# Mutating a nanobody against a bacterial regulator of ribonuclease activity B domain-containing protein

Target sequence: MKKIASLLVGLVLAATSVGQTAPPISKSQLQSMFDSMRRDAPWNVDGPLLWGYFFTNKTPEPLRRAGEQLEVMGYRVVDLSERADAAASARWWLHVEKIETHTVESLHARNQELHALASKMSLNSYDGMDVGPVP

Starting nanobody, numbered sequentially: QVQLQESGGGLVQPGGSLRLSCAASGGLEYIFRLSWVRQAPGEGREWVSSIKLFGDSTFYADSVKGRFTIARDNVKNTLYLLMDSLKSDDTAVYYCAKYRRSRGSDYYDHWGQGTQVTVSS

Co-folded model of the target and the binder:
Amino acid sequence: MKKIASLLVGLVLAATSVGQTAPPISKSQLQSMFDSMRRDAPWNVDGPLLWGYFFTNKTPEPLRRAGEQLEVMGYRVVDLSERADAAASARWWLHVEKIETHTVESLHARNQELHALASKMSLNSYDGMDVGPVP
Amino acid sequence: QVQLQESGGGLVQPGGSLRLSCAASGGLEYIFRLSWVRQAPGEGREWVSSIKLFGDSTFYADSVKGRFTIARDNVKNTLYLLMDSLKSDDTAVYYCAKYRRSRGSDYYDHWGQGTQVTVSS
Repeated sequence: MKKIASLLVGLVLAATSVGQTAPPISKSQLQSMFDSMRRDAPWNVDGPLLWGYFFTNKTPEPLRRAGEQLEVMGYRVVDLSERADAAASARWWLHVEKIETHTVESLHARNQELHALASKMSLNSYDGMDVGPVP
Repeated sequence: QVQLQESGGGLVQPGGSLRLSCAASGGLEYIFRLSWVRQAPGEGREWVSSIKLFGDSTFYADSVKGRFTIARDNVKNTLYLLMDSLKSDDTAVYYCAKYRRSRGSDYYDHWGQGTQVTVSS
């Protein structure tokens, strides 16, 4: 019996996070994110941070238009590129960023706003956000 | 900034299994995408698998689909790659990598030091 290999497979599957799943991003997922940052991140979660926001589409043109609109709204376009490591429906990524301060509540509202923008502009999805220190 | 450390590599026979781990000292729950990337001797880096923080969450290169599983553990702040049915072609140094958050020439801005996987044929 490969008892060690079987046990390790079971342990890994049990350790898999189930909270990483489908849109929309819940307040509880955001609370977990903020709790994790307070515990582990080397920056002040309550201050200005560099927030990144990600949109996907099968083709680049709708993303280019969305990027232009987001720039008018005060975001900065970081990257619009094709990704070999993504599903065909999400082959292209638009990455925008903004320096701002969030709470769980304001980030939840921001996610709702960006999800609505993605729908309005016929993008395949708004995929979520990340964060790090201001440069 | 996040620090990434891989472990769990080793020597295994074809058909065997390994579990790789990537510990993140700054936590994982705010990183949009984490990936496993491998590099065989004399070759360029090859993307293996990715996991996103939200949405459709896991992706695999065709060469590993059905054999490898990416997962994460929010309690331990650890990314895993469970590798089954290993082949000699899987021999490589395996890195975990974080997608870049800001502008730059590199697709990934943080890497671990790598862990060697050797599948003896």

All structures and outcomes below were computational predictions, and none was tested by experiment.

## 1. S102N

The first mutation, S102N, replaced a serine in the binder's CDR3 loop that only grazed V78, on a strand of the target. Predicted binding strength for the mutant seemed level with that of the parent sequence, which was retained. The asparagine brushed target L50 and V78, while binder Y99 lost a hydrogen bond to target R83. A slightly larger polar side chain apparently fitted without adding much.

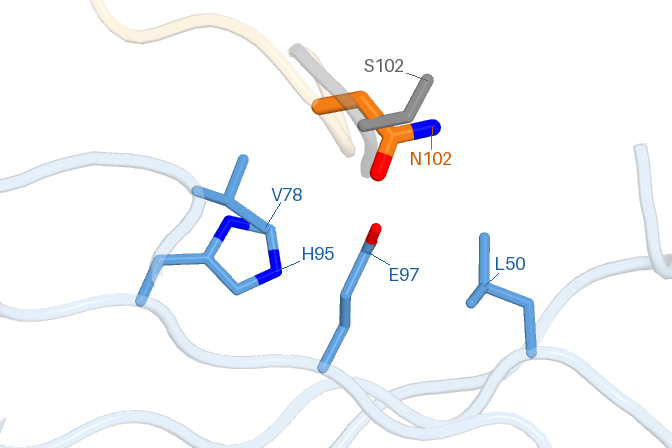
S102N, with the old side chain in gray, the new one in orange, and target L50, V78, H95 and E97 in blue. Throughout, dashed lines are the polar contacts of just the one model drawn; the text goes by what most predictions agree on, which may be fewer bonds.

## 2. S102F

S102F put an aromatic ring in place of the same serine beside target V78. Computationally, this mutant bound less favorably than the parent sequence, and it was discarded. It had no reliable modelled pose. Since asparagine had been tolerated, the ring may have been too bulky.

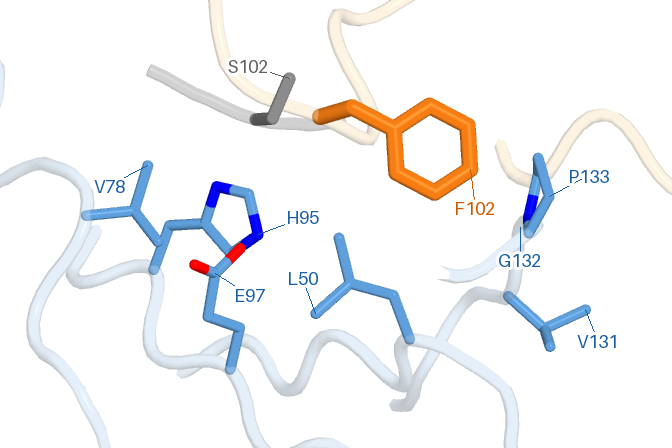
S102F near target L50, V78, H95 and E97.

## 3. F32I

F32I changed a CDR1 residue that lay against the target's strand residues F54, W93, D127, G128 and D130. Predicted affinity after the mutation stood below that of the parent sequence, so F32 stayed. The mutant could not be placed with confidence. Isoleucine is also hydrophobic, but its branched shape probably could not cover the surface reached by a flat ring.

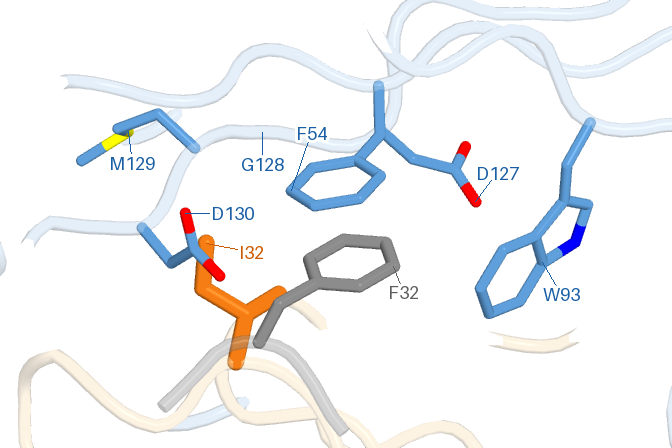
F32I laid onto the parent's pose, with target F54, W93 and D127 to D130.

## 4. Y30R

Y30R replaced a CDR1 tyrosine nestled among target M33, M37, W43 and V131. The mutation amounted to a large downgrade in predicted binding and was dropped. No dependable pose emerged. The likely cost was exchanging an aromatic ring for a charge in a nonpolar pocket, where little could compensate for stripping away its water.

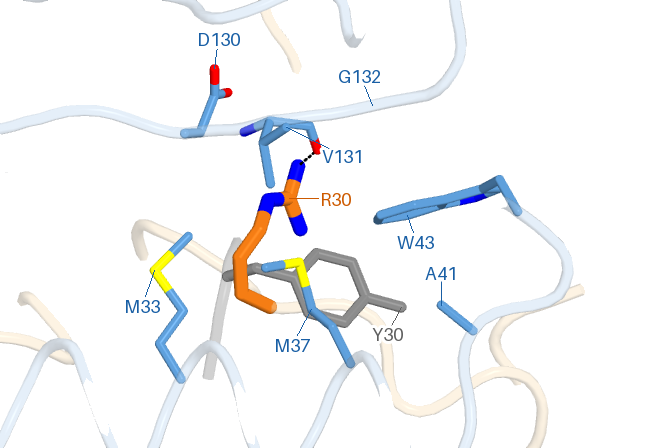
Y30R with target M33, M37, W43 and V131.

## 5. S35K

S35K lengthened a CDR1 residue that had made only glancing contact with target D85. In the prediction, the binder bearing it performed like the parent sequence, which was kept. The lysine lay near the similarly charged target R83, and the pose shifted. Binder R33 and W47 gained packing against target F54 and A84, respectively, while CDR3 lost contacts with target L50, V78 and D85. These changes may have cancelled out.

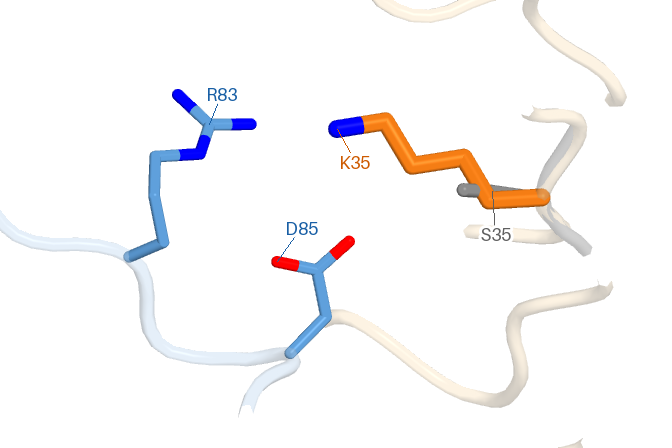
S35K beside target R83 and D85.

## 6. K52L

K52L removed a CDR2 lysine that formed a salt bridge with target D127. Computed binding strength seemed lower than for the parent sequence, and the mutant was set aside. Its placement was uncertain. Losing the bridge could have mattered, as could putting a nonpolar group beside a carboxylate.

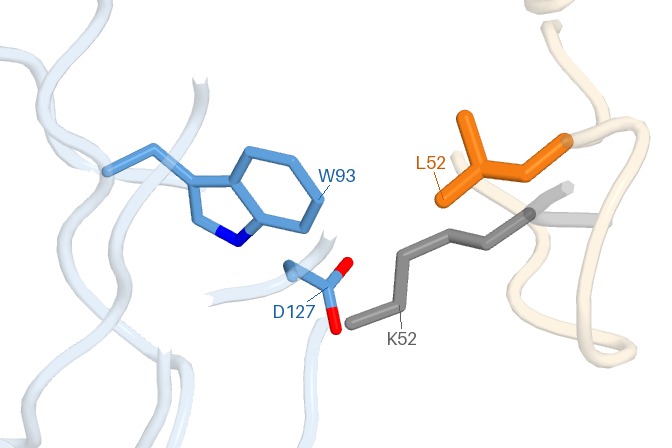
K52L with target W93 and D127.

## 7. Y107E

Y107E altered a CDR3 tyrosine that rested against the target's loop residues R83 and D85 and hydrogen-bonded to the latter. Computationally, the mutant bound more favorably than the parent sequence, and it became the new parent.

The glutamate formed a salt bridge with target R83, although it also sat near the negative D85. As the pose shifted, binder R100 gained a salt bridge to target D130 and took over from binder R101 in hydrogen-bonding to the backbone of target L50. Binder Y99 let go of target R83. Pairing that arginine with an acid plausibly outweighed the nearby repulsion, though the rearrangement may also have helped.

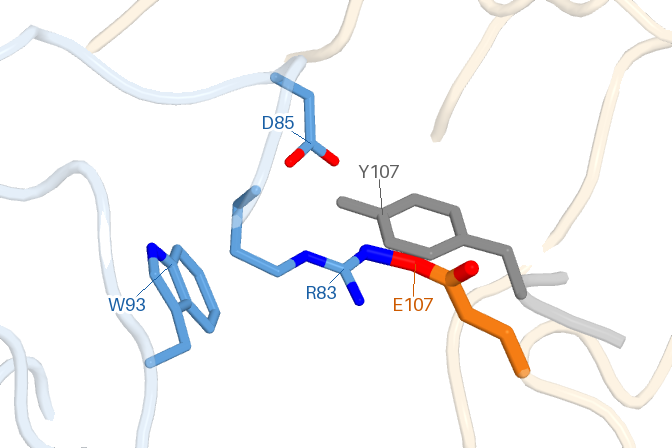
Y107E with target R83, D85 and W93.

## 8. Y99L

Y99L replaced a CDR3 tyrosine that touched target F54 and hydrogen-bonded to target H95. Expected affinity stood level with that of the parent sequence, so Y99 remained. The leucine merely skimmed target R83. In a shifted pose, binder R100 lost contacts with target L50 and D130, but binder R101 formed a salt bridge to D130 and binder R103 hydrogen-bonded to the backbone of target V78. The neighboring arginines seemed to compensate for the missing ring.

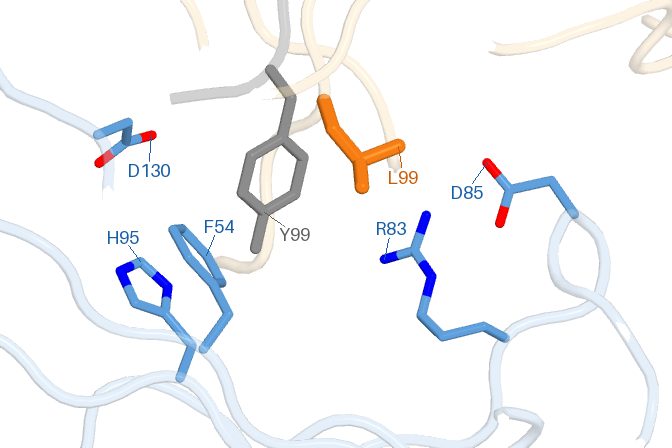
Y99L with target F54, R83 and H95.

## 9. R101M

R101M exchanged a CDR3 arginine that, in this parent, leaned against target D79. The mutation was an upgrade to predicted binding and was carried forward with Y107E.

The methionine settled against target L50, D130 and V131, and its backbone hydrogen-bonded to target H95. Binder R100 left target L50 and D130 for a salt bridge with D79, and the backbone of binder F32 gained a hydrogen bond to target D130. A flexible, uncharged side chain probably suited this partly hydrophobic patch better than arginine did.

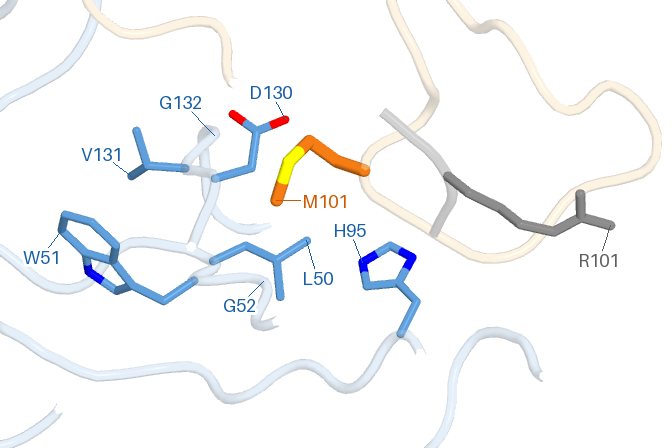
R101M with target L50, H95, D130 and V131.

## 10. F32I

F32I was tried again in the updated parent sequence, where the ring contacted target F54 and the stretch from D127 to D130. The binder bearing it was predicted to underperform the parent by a wide margin and was discarded. Again there was no trustworthy pose. A loss in both backgrounds suggested that this site needed the ring's size and shape.

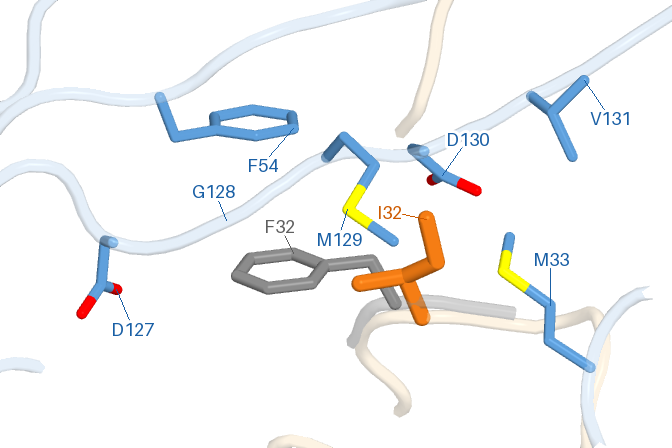
F32I laid onto the parent's pose, with target M33, F54 and D127 to V131.

## 11. S102R

S102R replaced the CDR3 serine, now in faint contact with target L50, V78 and E97. Predicted binding strength seemed far lower than for the parent sequence, so the serine was kept. The complex could not be modelled confidently. Although target E97 offered an opposite charge, arginine, like phenylalanine, was probably too large here.

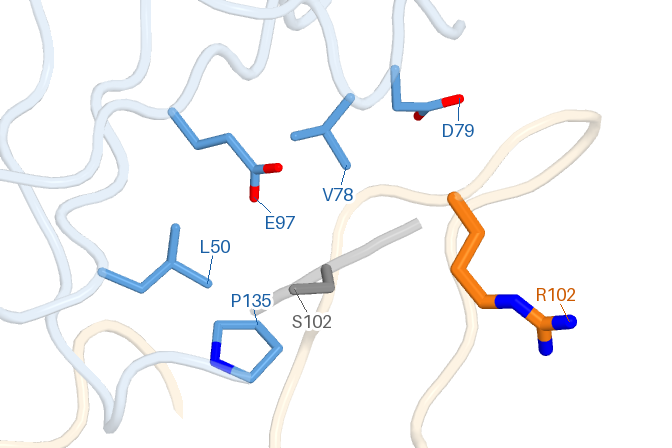
S102R laid onto the parent's pose, with target L50, V78, D79 and E97.

## 12. F54I

F54I changed the binder's own F54, a CDR2 residue seated against target I25, Q29 and M129. Computationally, the mutant bound much less favorably than the parent sequence, and it was dropped. It adopted a different pose, with the isoleucine against target D79. The ring had presumably helped hold the binder's orientation.

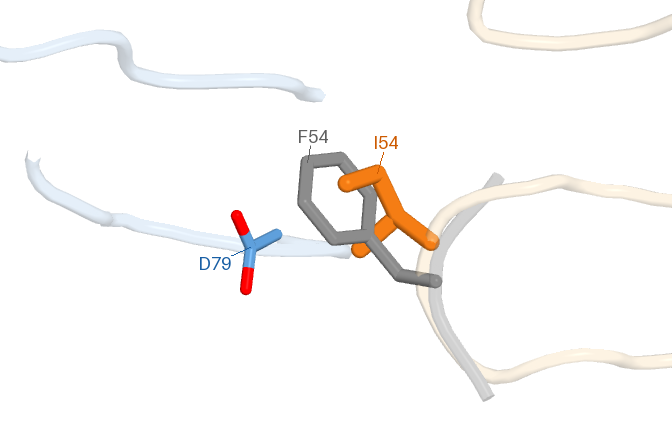
F54I with target D79, the parent binder laid onto the new pose.

## 13. E29L/Y99P/M101R

The next mutant combined E29L/Y99P/M101R. In CDR1, E29 had touched target S32 and S36. In CDR3, Y99 had lain against target F54, W93 and H95, and M101 against target L50, D130 and V131. Modelled affinity stood below that of the parent sequence, and none of the mutations was kept.

In the shifted pose, L29 grazed target D40, P99 made no lasting contact, and R101 formed salt bridges with target E97 and D130. Binder E107 lost its bridge to target R83. Proline may have distorted CDR3, but the decline could not be assigned to one mutation.

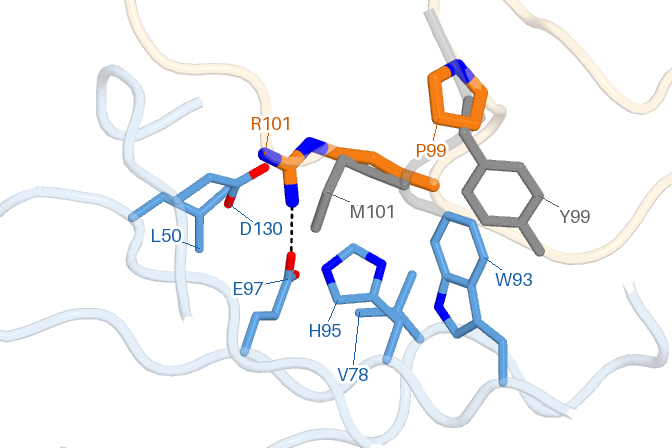
Y99P/M101R with target W93, H95, E97 and D130, the parent binder laid onto the new pose.

## 14. E29G

E29G removed the CDR1 side chain that rested on target S32 and S36. This counted as an upgrade to computed binding, and it joined Y107E/R101M in the parent sequence. The glycine backbone hydrogen-bonded to S36 on the target's helix, and binder Y30 gained packing against that serine. Losing the side chain probably let the loop fit the helix more closely.

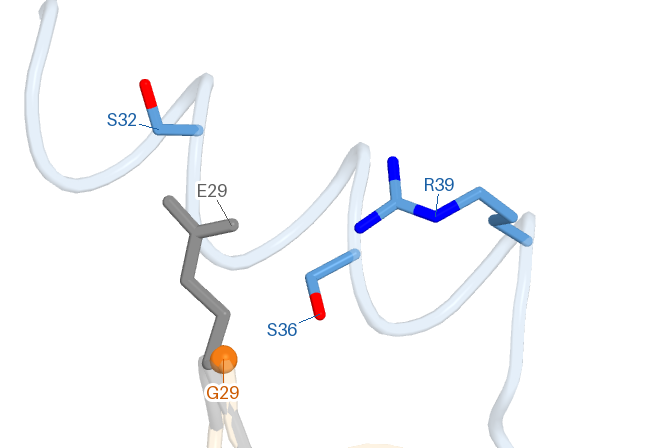
E29G with target S32, S36 and R39.

## 15. G29R

G29R placed a long, charged side chain on the residue whose backbone bonded to target S36. The binder bearing it fell far short of the parent sequence in the prediction, so glycine stayed. No convincing pose was found. Arginine may have blocked the close approach to the helix or restricted the backbone's shape.

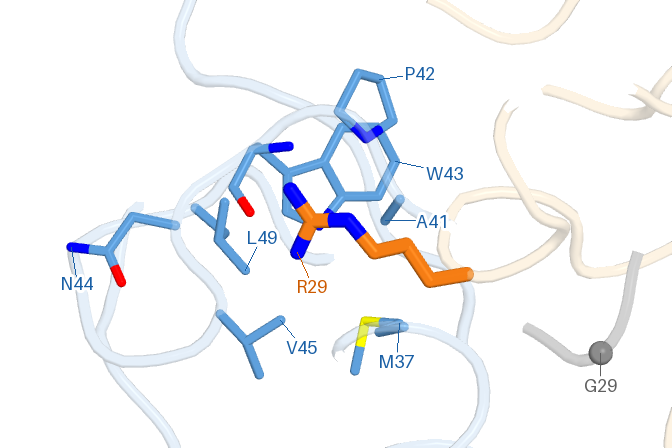
G29R laid onto the parent's pose, with target M37, A41, P42 and W43.

## 16. S35T/K52N/M101N

S35T/K52N/M101N changed one residue in each CDR. S35 had brushed target D85, K52 had formed a salt bridge with target D127, and M101 had lain against target L50, D130 and V131. Predicted binding strength seemed higher than for the parent sequence, and all three mutations were kept.

T35 still only brushed D85, N52 had no consistent contact, and N101 lightly touched the methionine's former patch. The backbone of framework residue N74 gained a hydrogen bond to target R39, while binder Y30 lost its packing against target S36 and binder F32 its backbone bond to target D130. These contacts did not explain the gain, and no single mutation could be credited. The bridge to target D127 was, however, dispensable in this combination.

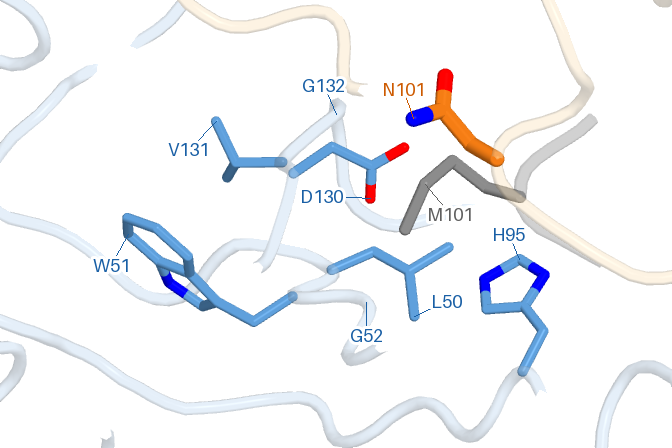
M101N with target L50, H95, D130 and V131.

## The final design and what the predictions favored

The best design carried E29G/S35T/K52N/R101N/Y107E relative to the start. It had a confidently modelled interface and was predicted to bind far better than the starting nanobody.

Final sequence: QVQLQESGGGLVQPGGSLRLSCAASGGLGYIFRLTWVRQAPGEGREWVSSINLFGDSTFYADSVKGRFTIARDNVKNTLYLLMDSLKSDDTAVYYCAKYRNSRGSDEYDHWGQGTQVTVSS

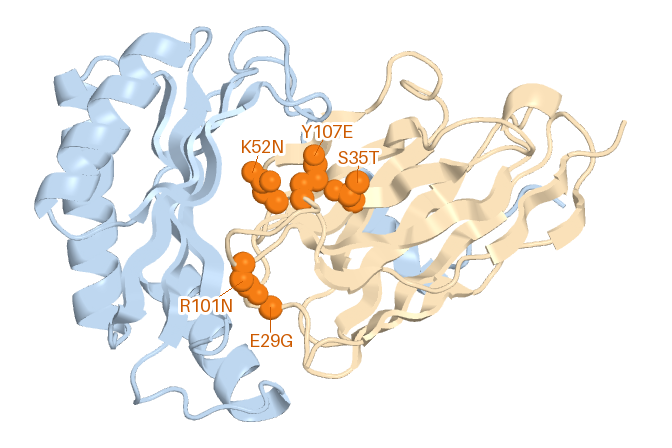
The final complex, with the target in pale blue, the binder in pale orange and the side chains that differ from the start as orange spheres.

The predictions favored three aromatic anchors on the binder: Y30 among target M33, M37, W43 and V131; F32 against target F54, W93 and D127 to D130; and F54 against target I25, Q29 and M129. Complementary charges accompanied them, with binder E107 paired to target R83. Binder R33 and R100 formed salt bridges to target D85 and D79, respectively, though neither was varied.

Glycine was preferred at binder position 29, and a small polar residue at 102. At 101, uncharged methionine was favored over arginine, while asparagine was tested only in combination. Position 99 tolerated leucine. The predictions argued against isoleucine in place of the rings at 32 and 54, arginine at 29 or 30, leucine at 52, and bulky side chains at 102.